The target is a peptidase S26 domain-containing protein from flowering plants (Mesangiospermae), and the sequence used here may be just one domain of it. Its binding site is the edge of a beta strand, which a binder can pair with, and a largely hydrophobic surface beside it.

Target sequence: MVYGPSMLPTLNVTGDVLLVEHVSPFLGKVGPGDVVLVRATDNPRKIITKRVMGMENDFVTFLPDPGLSDSSVTVKVPKGHVWIQGDNIYASRDSRQLGPIPYGLILGKVFFRVWPPEGFGSLRQEL

The starting design, a 63-residue minibinder: EKESGVHLYKDGKPLSREEILRLIELFLEFMKKNNISEDDEVYKQFKRVFKELLKLLEEIEND

Here is the predicted structure of the unmutated complex.
Amino acid sequence: MVYGPSMLPTLNVTGDVLLVEHVSPFLGKVGPGDVVLVRATDNPRKIITKRVMGMENDFVTFLPDPGLSDSSVTVKVPKGHVWIQGDNIYASRDSRQLGPIPYGLILGKVFFRVWPPEGFGSLRQEL
Amino acid sequence: EKESGVHLYKDGKPLSREEILRLIELFLEFMKKNNISEDDEVYKQFKRVFKELLKLLEEIEND
Repeated sequence: MVYGPSMLPTLNVTGDVLLVEHVSPFLGKVGPGDVVLVRATDNPRKIITKRVMGMENDFVTFLPDPGLSDSSVTVKVPKGHVWIQGDNIYASRDSRQLGPIPYGLILGKVFFRVWPPEGFGSLRQEL
Repeated sequence: EKESGVHLYKDGKPLSREEILRLIELFLEFMKKNNISEDDEVYKQFKRVFKELLKLLEEIEND
């Protein structure tokens, strides 16, 4: 379920019609650049939408405090985990605060926007 | 209740059969109004998506 502005400008806050599939996570077919539905580690009743930035053994570089500091951090994603971030780096609570996310909490892939026509297309981004 | 593995969502809610049908109509109207060619990559992607939407509709009706 999409909350607030965390995926702007990629996903509008409201009105998008999205294709979601739940099979790819089970088959291990999730990778960097995919937009995923994830069960939040700090609130298990909450489902969040974020982009996969790295898989296990990947190195991910990010700004912990964008707008306040230009210092970057690089982490290695541990085995069995993924690193997720919202496309709106200024308004997203994601792996930068929550840490790496166990792969098993990925519930689905949001892979395509069907409506509106101006945004029609794949949601996967090449990183 | 047969699962196809693909679902449509708007604002975190799955679309009904009627909403899916309306969406297909809106797409067809958009493509016609904008003269989108059958050779256009956008049209080809629309066609693939519509096939999946039609499969979803058939699965709902058969359950």

Every statement about binding here comes from a prediction, and the structures too are computed rather than measured.

At the start, binder Gly5, His7 and Tyr9 form backbone hydrogen bonds with target His22, Val20 and Leu18. The binder loop that follows meets target Thr14, Gly15 and Val17. The binder's first helix lies against target Trp115 and Pro117, its second against Leu19 and Phe112, and both reach target Phe120. All mutations are made in the binder, each trial starting from the best design so far, the current lead.

What happens when leucine 23, in the first helix, changes to valine? Predicted binding is reduced, and the mutation is dropped. Leu23 rests against target Val17 and Trp115, whereas the valine variant cannot be placed reliably. The shorter side chain may fail to span those two residues.

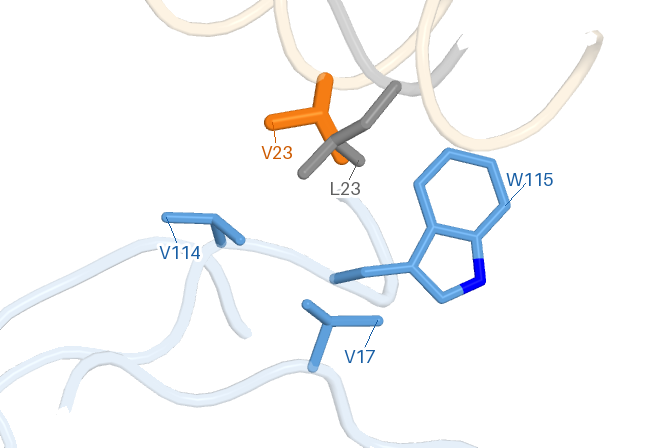
Leucine 23 to valine near target Val17, Val114 and Trp115, with the old side chain gray, the new one orange and the target's residues blue. The close-ups each come from a single predicted structure, whose polar contacts are dashed; the text follows the consensus of the predictions, so the two can differ.

What about lysine 10 to glutamine in the loop, with leucine 26 to lysine in the first helix? Computed binding goes up, and this becomes the current lead. Gln10 stays against target Gly15 and Val17 and adds a hydrogen bond to the Gly15 backbone. Lys26 touches target Trp115 as leucine does, while binder Asp11 loses its hydrogen bond to target Thr14. The new bond is a plausible cause, though neither mutation is tested alone.

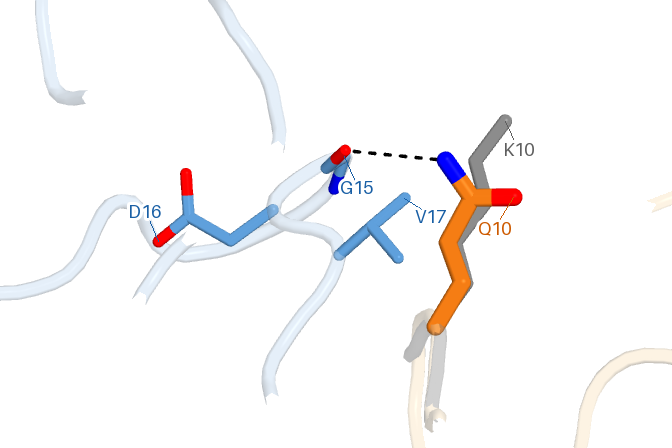
Lysine 10 to glutamine, beside target Gly15, Asp16 and Val17.

How does the design fare with leucine 8 to tyrosine, aspartate 11 to threonine, lysine 26 to methionine and phenylalanine 30 to tyrosine? The modelled interface deteriorates sharply, so the current lead stands. The original residues touch target Leu19, Thr14, Trp115 and Pro117, respectively. With strand, loop and helix all altered and no dependable model of the complex, the blame cannot be assigned.

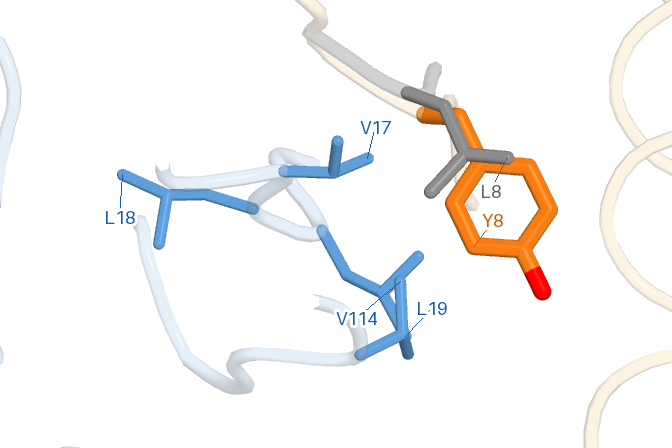
Leucine 8 to tyrosine, among target Val17, Leu18, Leu19 and Val114.

What does lysine 26 to arginine do? Predicted binding is essentially unchanged, and lysine stays. Both long, positively charged side chains lie against target Trp115, which seems to accept either.

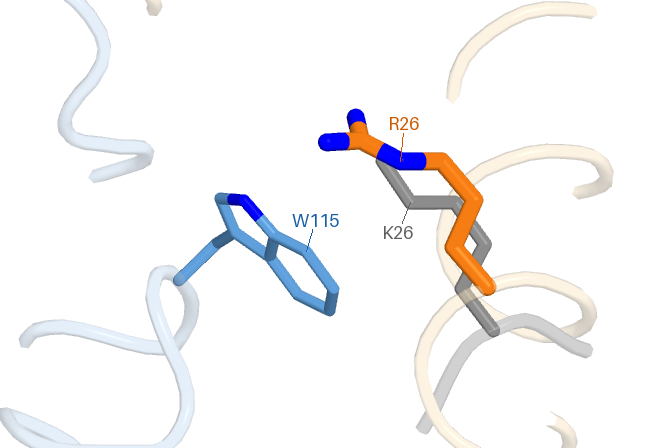
Lysine 26 to arginine, next to target Trp115.

What follows from leucine 8 to phenylalanine, leucine 15 to asparagine, leucine 23 to tyrosine and phenylalanine 46 to tyrosine? Predicted affinity is far lower, and none is kept. In the current lead these residues meet target Leu19, Val17, Trp115 and Phe120, in that order. The variant's position is uncertain, but added bulk and polarity may fit this greasy surface poorly.

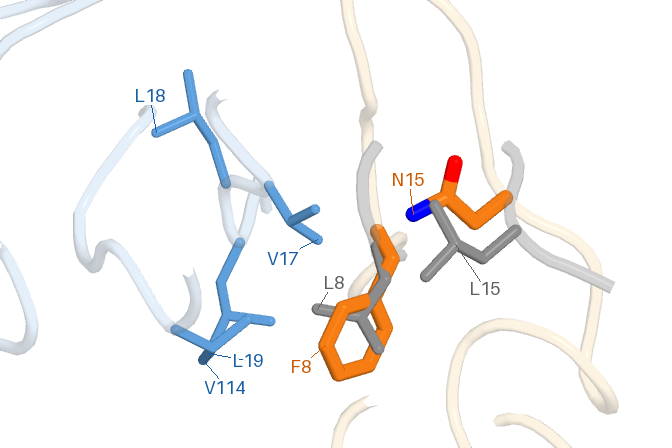
Leucine 8 to phenylalanine and leucine 15 to asparagine, with target Val17, Leu18, Leu19 and Val114.

In the strand, what is the effect of tyrosine 9 to isoleucine? Predicted binding is improved, and Ile9 is carried forward. It preserves the backbone bond to target Leu18 and the contact with Val20, giving up tyrosine's contact with target Met1. Binder His7 now leans on target Val20 and His22, and binder Phe27 reaches target Val114. Beta-branched residues favor strands, so isoleucine may steady the pairing.

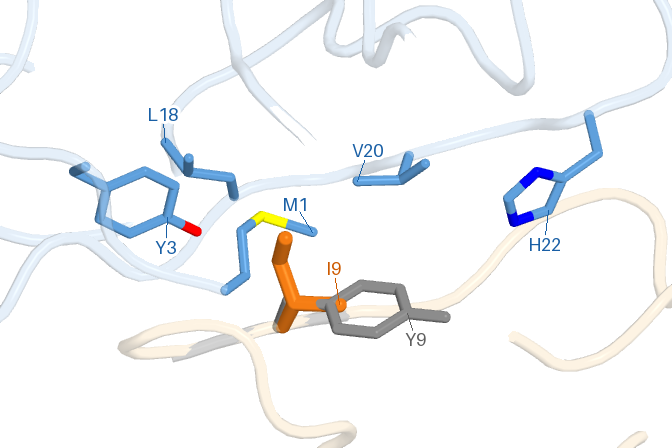
Tyrosine 9 to isoleucine, with target Met1, Leu18, Val20 and His22.

Suppose a trial combines lysine 2 to alanine, serine 4 to aspartate, leucine 8 to methionine and phenylalanine 27 to leucine: what then? Computed binding goes down, and the set is discarded. Positions 2 and 4 have no lasting contact before or after, and Met8 meets the same target residues as Leu8. In the first helix, Leu27 keeps target Trp115 and gains Pro117, but loses Val114 and Phe120. The missing reach of the aromatic ring could matter, although this trial does not isolate it.

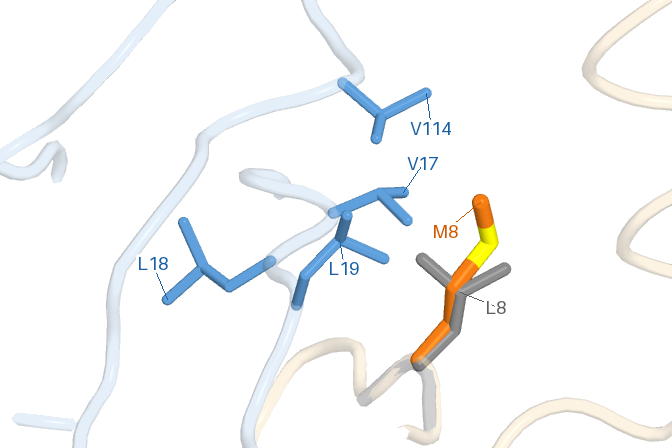
Leucine 8 to methionine, among target Val17, Leu18, Leu19 and Val114.

What comes of lysine 2 to histidine, plus valine 42 to methionine and valine 49 to isoleucine in the second helix? The modelled interface improves, and all three join the current lead. His2 stays clear of the target. Met42 reaches target Phe120, where valine has no steady contact, and Ile49 adds target Leu19 to Phe112, Val114 and Phe120. Binder Asp11 also regains its hydrogen bond to target Thr14. Together, the larger nonpolar side chains probably cover the hydrophobic patch more fully.

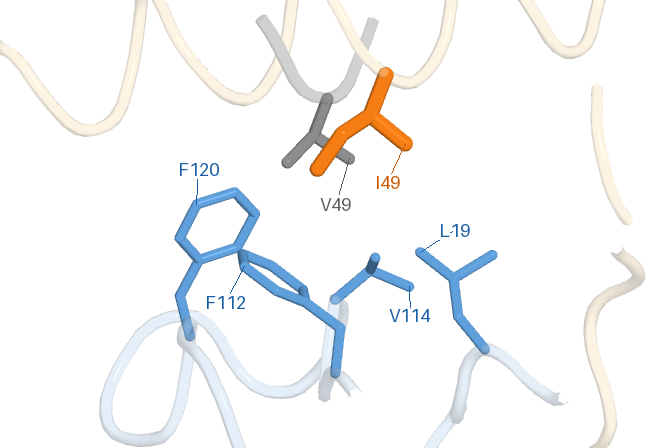
Valine 49 to isoleucine, facing target Leu19, Phe112, Val114 and Phe120.

How about isoleucine 9 to tyrosine, glutamate 19 to glutamine, lysine 26 to alanine and glutamine 45 to methionine? This set is predicted to diminish binding greatly and is left behind. Binder Glu19 has no steady partner, while Lys26 touches target Trp115 and Gln45 touches target Phe120. No trustworthy structure emerges, but undoing the earlier gain at position 9 and trimming the side chain beside target Trp115 are reasonable suspects.

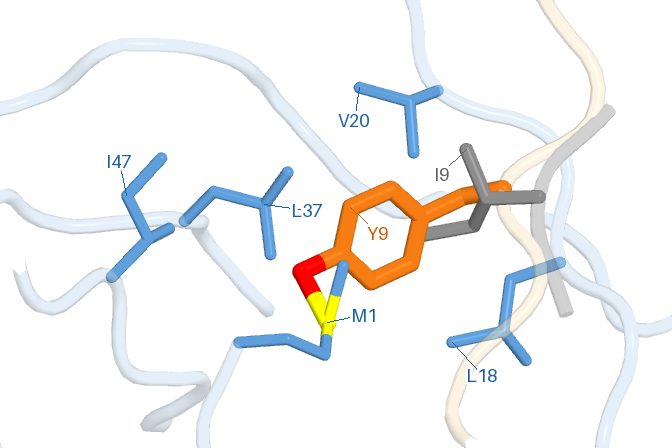
Isoleucine 9 to tyrosine, with target Met1, Leu18, Val20, Leu37 and Ile47.

What if aspartate 11 changes to valine and phenylalanine 27 to valine? Computed binding goes down steeply, and neither is retained. Asp11 hydrogen-bonds to target Thr14 and the Gly15 backbone, while Phe27 sits against target Trp115 and Phe120. Valine offers neither a polar side chain nor a broad ring, which may be why the variant finds no clear seat on the target.

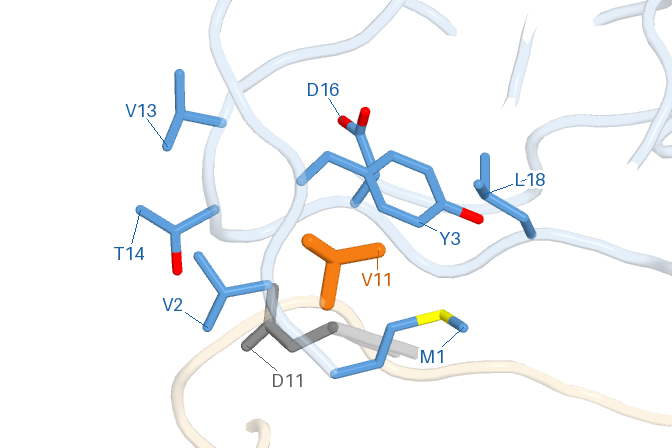
Aspartate 11 to valine, near target Val13, Thr14, Asp16 and Leu18.

Where do glutamate 3 to asparagine, glutamine 10 to histidine, aspartate 11 to tyrosine and phenylalanine 27 to tyrosine take the design? Predicted binding is greatly reduced, and the current lead holds. Glu3 only grazes target His22, but Gln10 and Asp11 both bond to the target's Gly15 backbone, and Phe27 lies against its aromatic rings. Bulkier loop residues or a hydroxyl at position 27 might disturb these contacts, though the variant's model is too uncertain to tell.

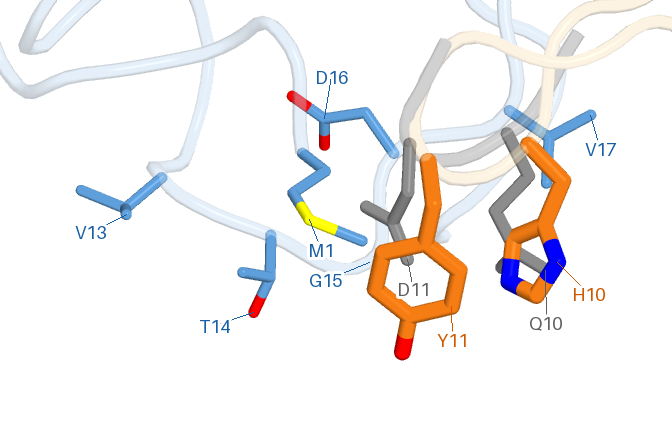
Aspartate 11 to tyrosine and glutamine 10 to histidine, beside target Thr14, Gly15, Asp16 and Val17.

What is the result of aspartate 11 to glutamate, leucine 15 to phenylalanine and phenylalanine 46 to tyrosine? Predicted affinity is much lower, so these are dropped. Glu11 keeps the bond to target Gly15 but loses the one to Thr14, and Phe15 still touches target Val17. Tyr46 gains a hydrogen bond to the target's Val114 backbone and settles against Val114 and Phe120, while binder Phe27 parts from target Trp115. The losses may outweigh the gains, but the contacts hardly explain so large a fall.

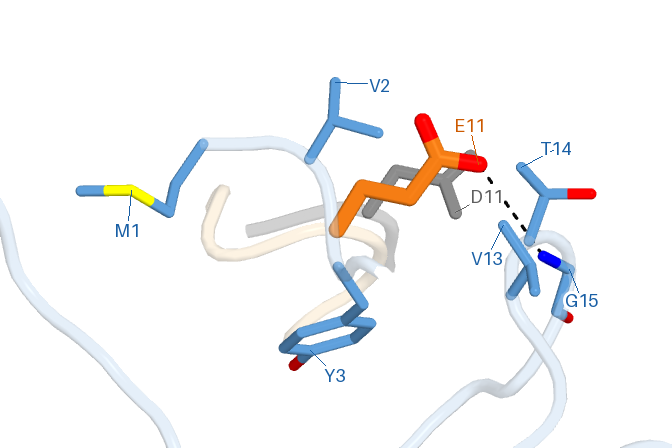
Aspartate 11 to glutamate, near target Val13, Thr14 and Gly15.

How do glycine 5 to asparagine, valine 6 to leucine, phenylalanine 30 to tryptophan and glutamine 45 to methionine play out? They are predicted to boost binding, and all four are kept. Asn5, like glycine, only brushes the target around His22, and Trp30 maintains the contact with target Pro117. In the strand, Leu6 adds target Leu19 to Phe111, and in the second helix Met45 adds target Phe112 to Phe120. Binder Phe27 also picks up target Pro117. Broader hydrophobic coverage is the likely reason, with credit going to the group.

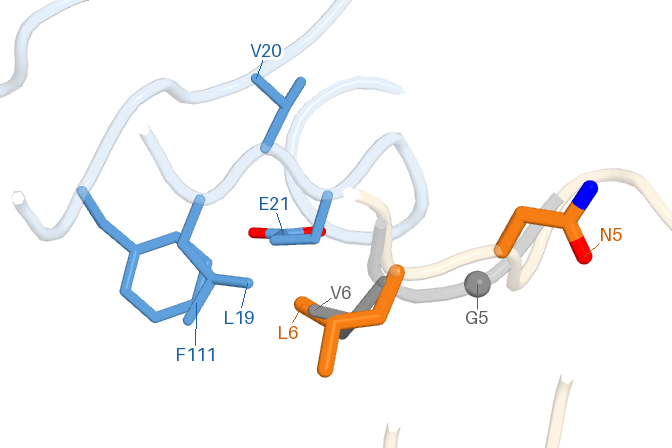
Valine 6 to leucine and glycine 5 to asparagine, with target Leu19, Val20, Glu21 and Phe111.

What does leucine 8 to phenylalanine do by itself? The modelled interface deteriorates, and leucine remains. Both side chains touch target Val17, Leu19 and Val114. Binder Ile9 gains contact with target Leu18, but binder Leu6 loses target Leu19. The rigid ring perhaps displaces its neighbors in a space that leucine already fills well.

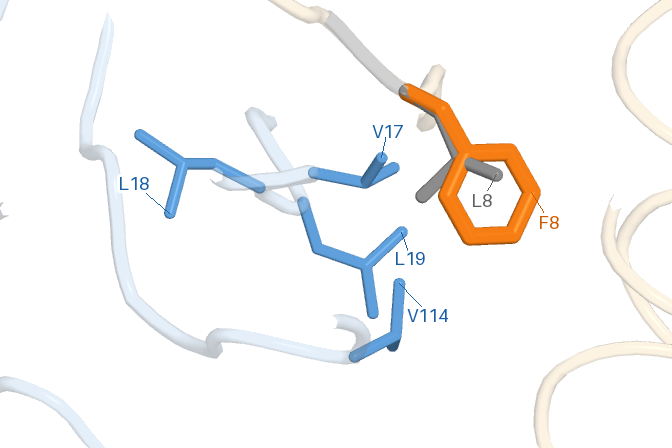
Leucine 8 to phenylalanine, among target Val17, Leu18, Leu19 and Val114.

And histidine 7 to methionine, next door in the strand? Predicted binding is reduced, so histidine stays. The backbone bond to target Val20 survives, but methionine lacks histidine's close fit against target Val20 and His22. This suggests that the side chain contributes beyond strand pairing alone.

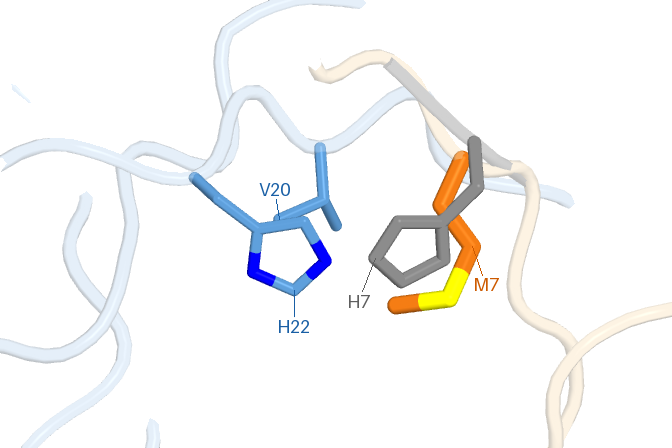
Histidine 7 to methionine, beside target Val20 and His22.

What happens with leucine 6 to isoleucine, aspartate 11 to valine and phenylalanine 27 to isoleucine? Computed binding goes far down, and the trial is set aside. Leu6 covers target Leu19 and Phe111, Asp11 bonds to target Gly15, and Phe27 spans target Trp115, Pro117 and Phe120. The variant has no reliable placement, so one can only infer that these beta-branched replacements miss some of the reach or polarity needed.

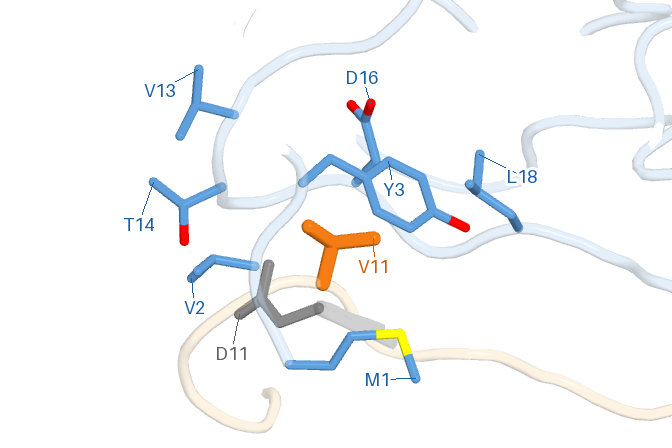
Aspartate 11 to valine, with target Val13, Thr14, Asp16 and Leu18.

In the second helix, what comes of phenylalanine 50 to isoleucine? Predicted affinity is higher, and this becomes the current lead. Phe50 touches target Val114, whereas Ile50 has no persistent contact with the target. Elsewhere, binder Trp30 gains contacts with target Trp115 and Glu118, including a hydrogen bond to Glu118, while binder His7 loses its close fit against target Val20 and His22. The benefit looks indirect: a smaller residue may let the helices settle differently.

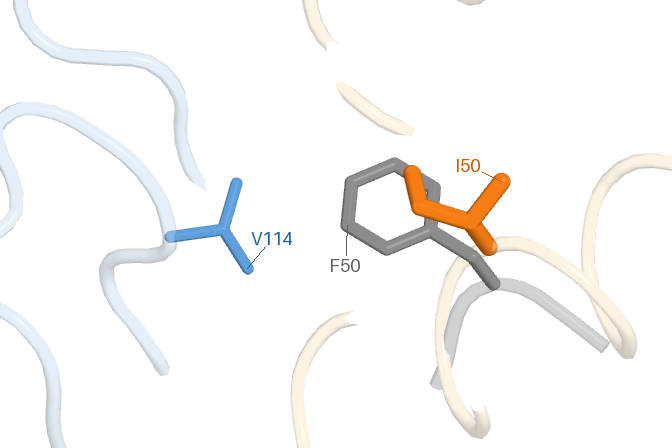
Phenylalanine 50 to isoleucine, near target Val114.

How does the design respond to isoleucine 9 to tryptophan, proline 14 to arginine, glutamate 18 to lysine and glutamate 41 to aspartate? The combination is predicted to diminish binding and is not adopted. Binder positions 14, 18 and 41 remain off the interface. Trp9 keeps its backbone bond and its contact with target Val20, but its side chain trades target Leu18 for Leu37. Binder Asn5 loses target Val23, binder Leu6 loses target Leu19, and binder His7 loses a hydrogen bond to target His22. The large ring may unsettle the strand, though the other mutations could act through the fold.

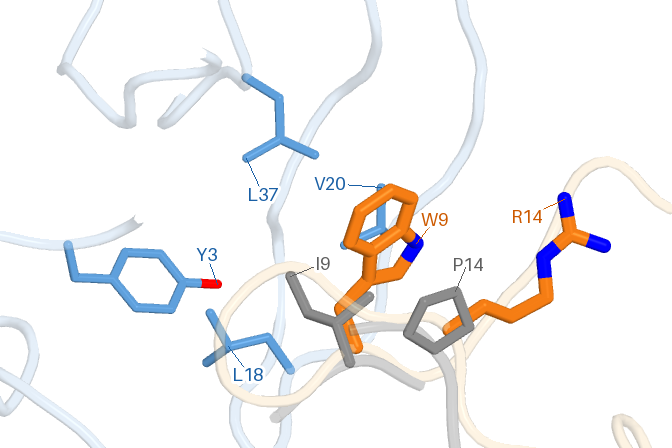
Isoleucine 9 to tryptophan and proline 14 to arginine, with target Tyr3, Leu18, Val20 and Leu37.

The best design overall is the one produced by phenylalanine 50 to isoleucine. It differs from the start by His2, Asn5, Leu6, Ile9, Gln10, Lys26, Trp30, Met42, Met45, Ile49 and Ile50. Its predicted binding is greatly improved over the start, and its interface is modelled with confidence.

Final sequence: EHESNLHLIQDGKPLSREEILRLIEKFLEWMKKNNISEDDEMYKMFKRIIKELLKLLEEIEND

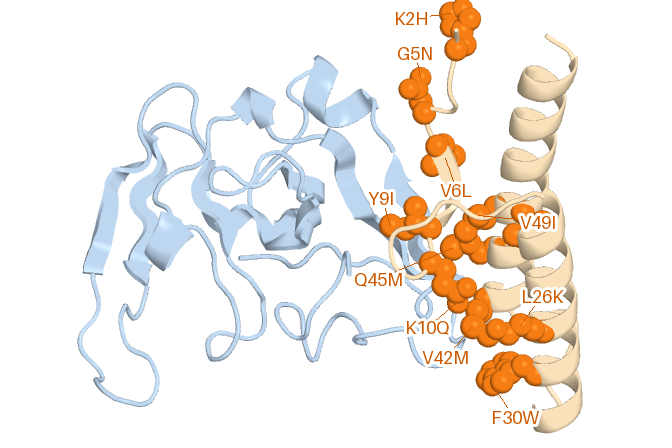
The whole final complex, with the target pale blue, the binder pale orange and the side chains that differ from the start as orange spheres.

Against this target, the predictions favor a binder strand whose positions 5, 7 and 9 pair through the backbone with target His22, Val20 and Leu18. Single mutations support histidine over methionine at 7, leucine over phenylalanine at 8, and isoleucine over tyrosine at 9, while Leu6 covers target Leu19 and Phe111. In the loop, the favored designs use polar Gln10 and Asp11 to bond with the target's Gly15 backbone.

The helices supply hydrophobic cover. In the first, the predictions favor leucine at 23, lysine or arginine at 26, phenylalanine at 27 and tryptophan at 30, all gathered around target Trp115. In the second, binder Met42, Met45 and Phe46 surround target Phe120, binder Ile49 and Leu53 meet target Leu19, and isoleucine is preferred to phenylalanine at 50. Several of these residues arrive in groups, so their separate worth is uncertain.

The predictions argue against aromatic rings at binder positions 8 and 9 and against shortening Leu23. Every trial that replaces binder Asp11, Leu15, Phe27 or Phe46 also lowers predicted binding, always alongside other mutations, so the cautious choice is to keep them.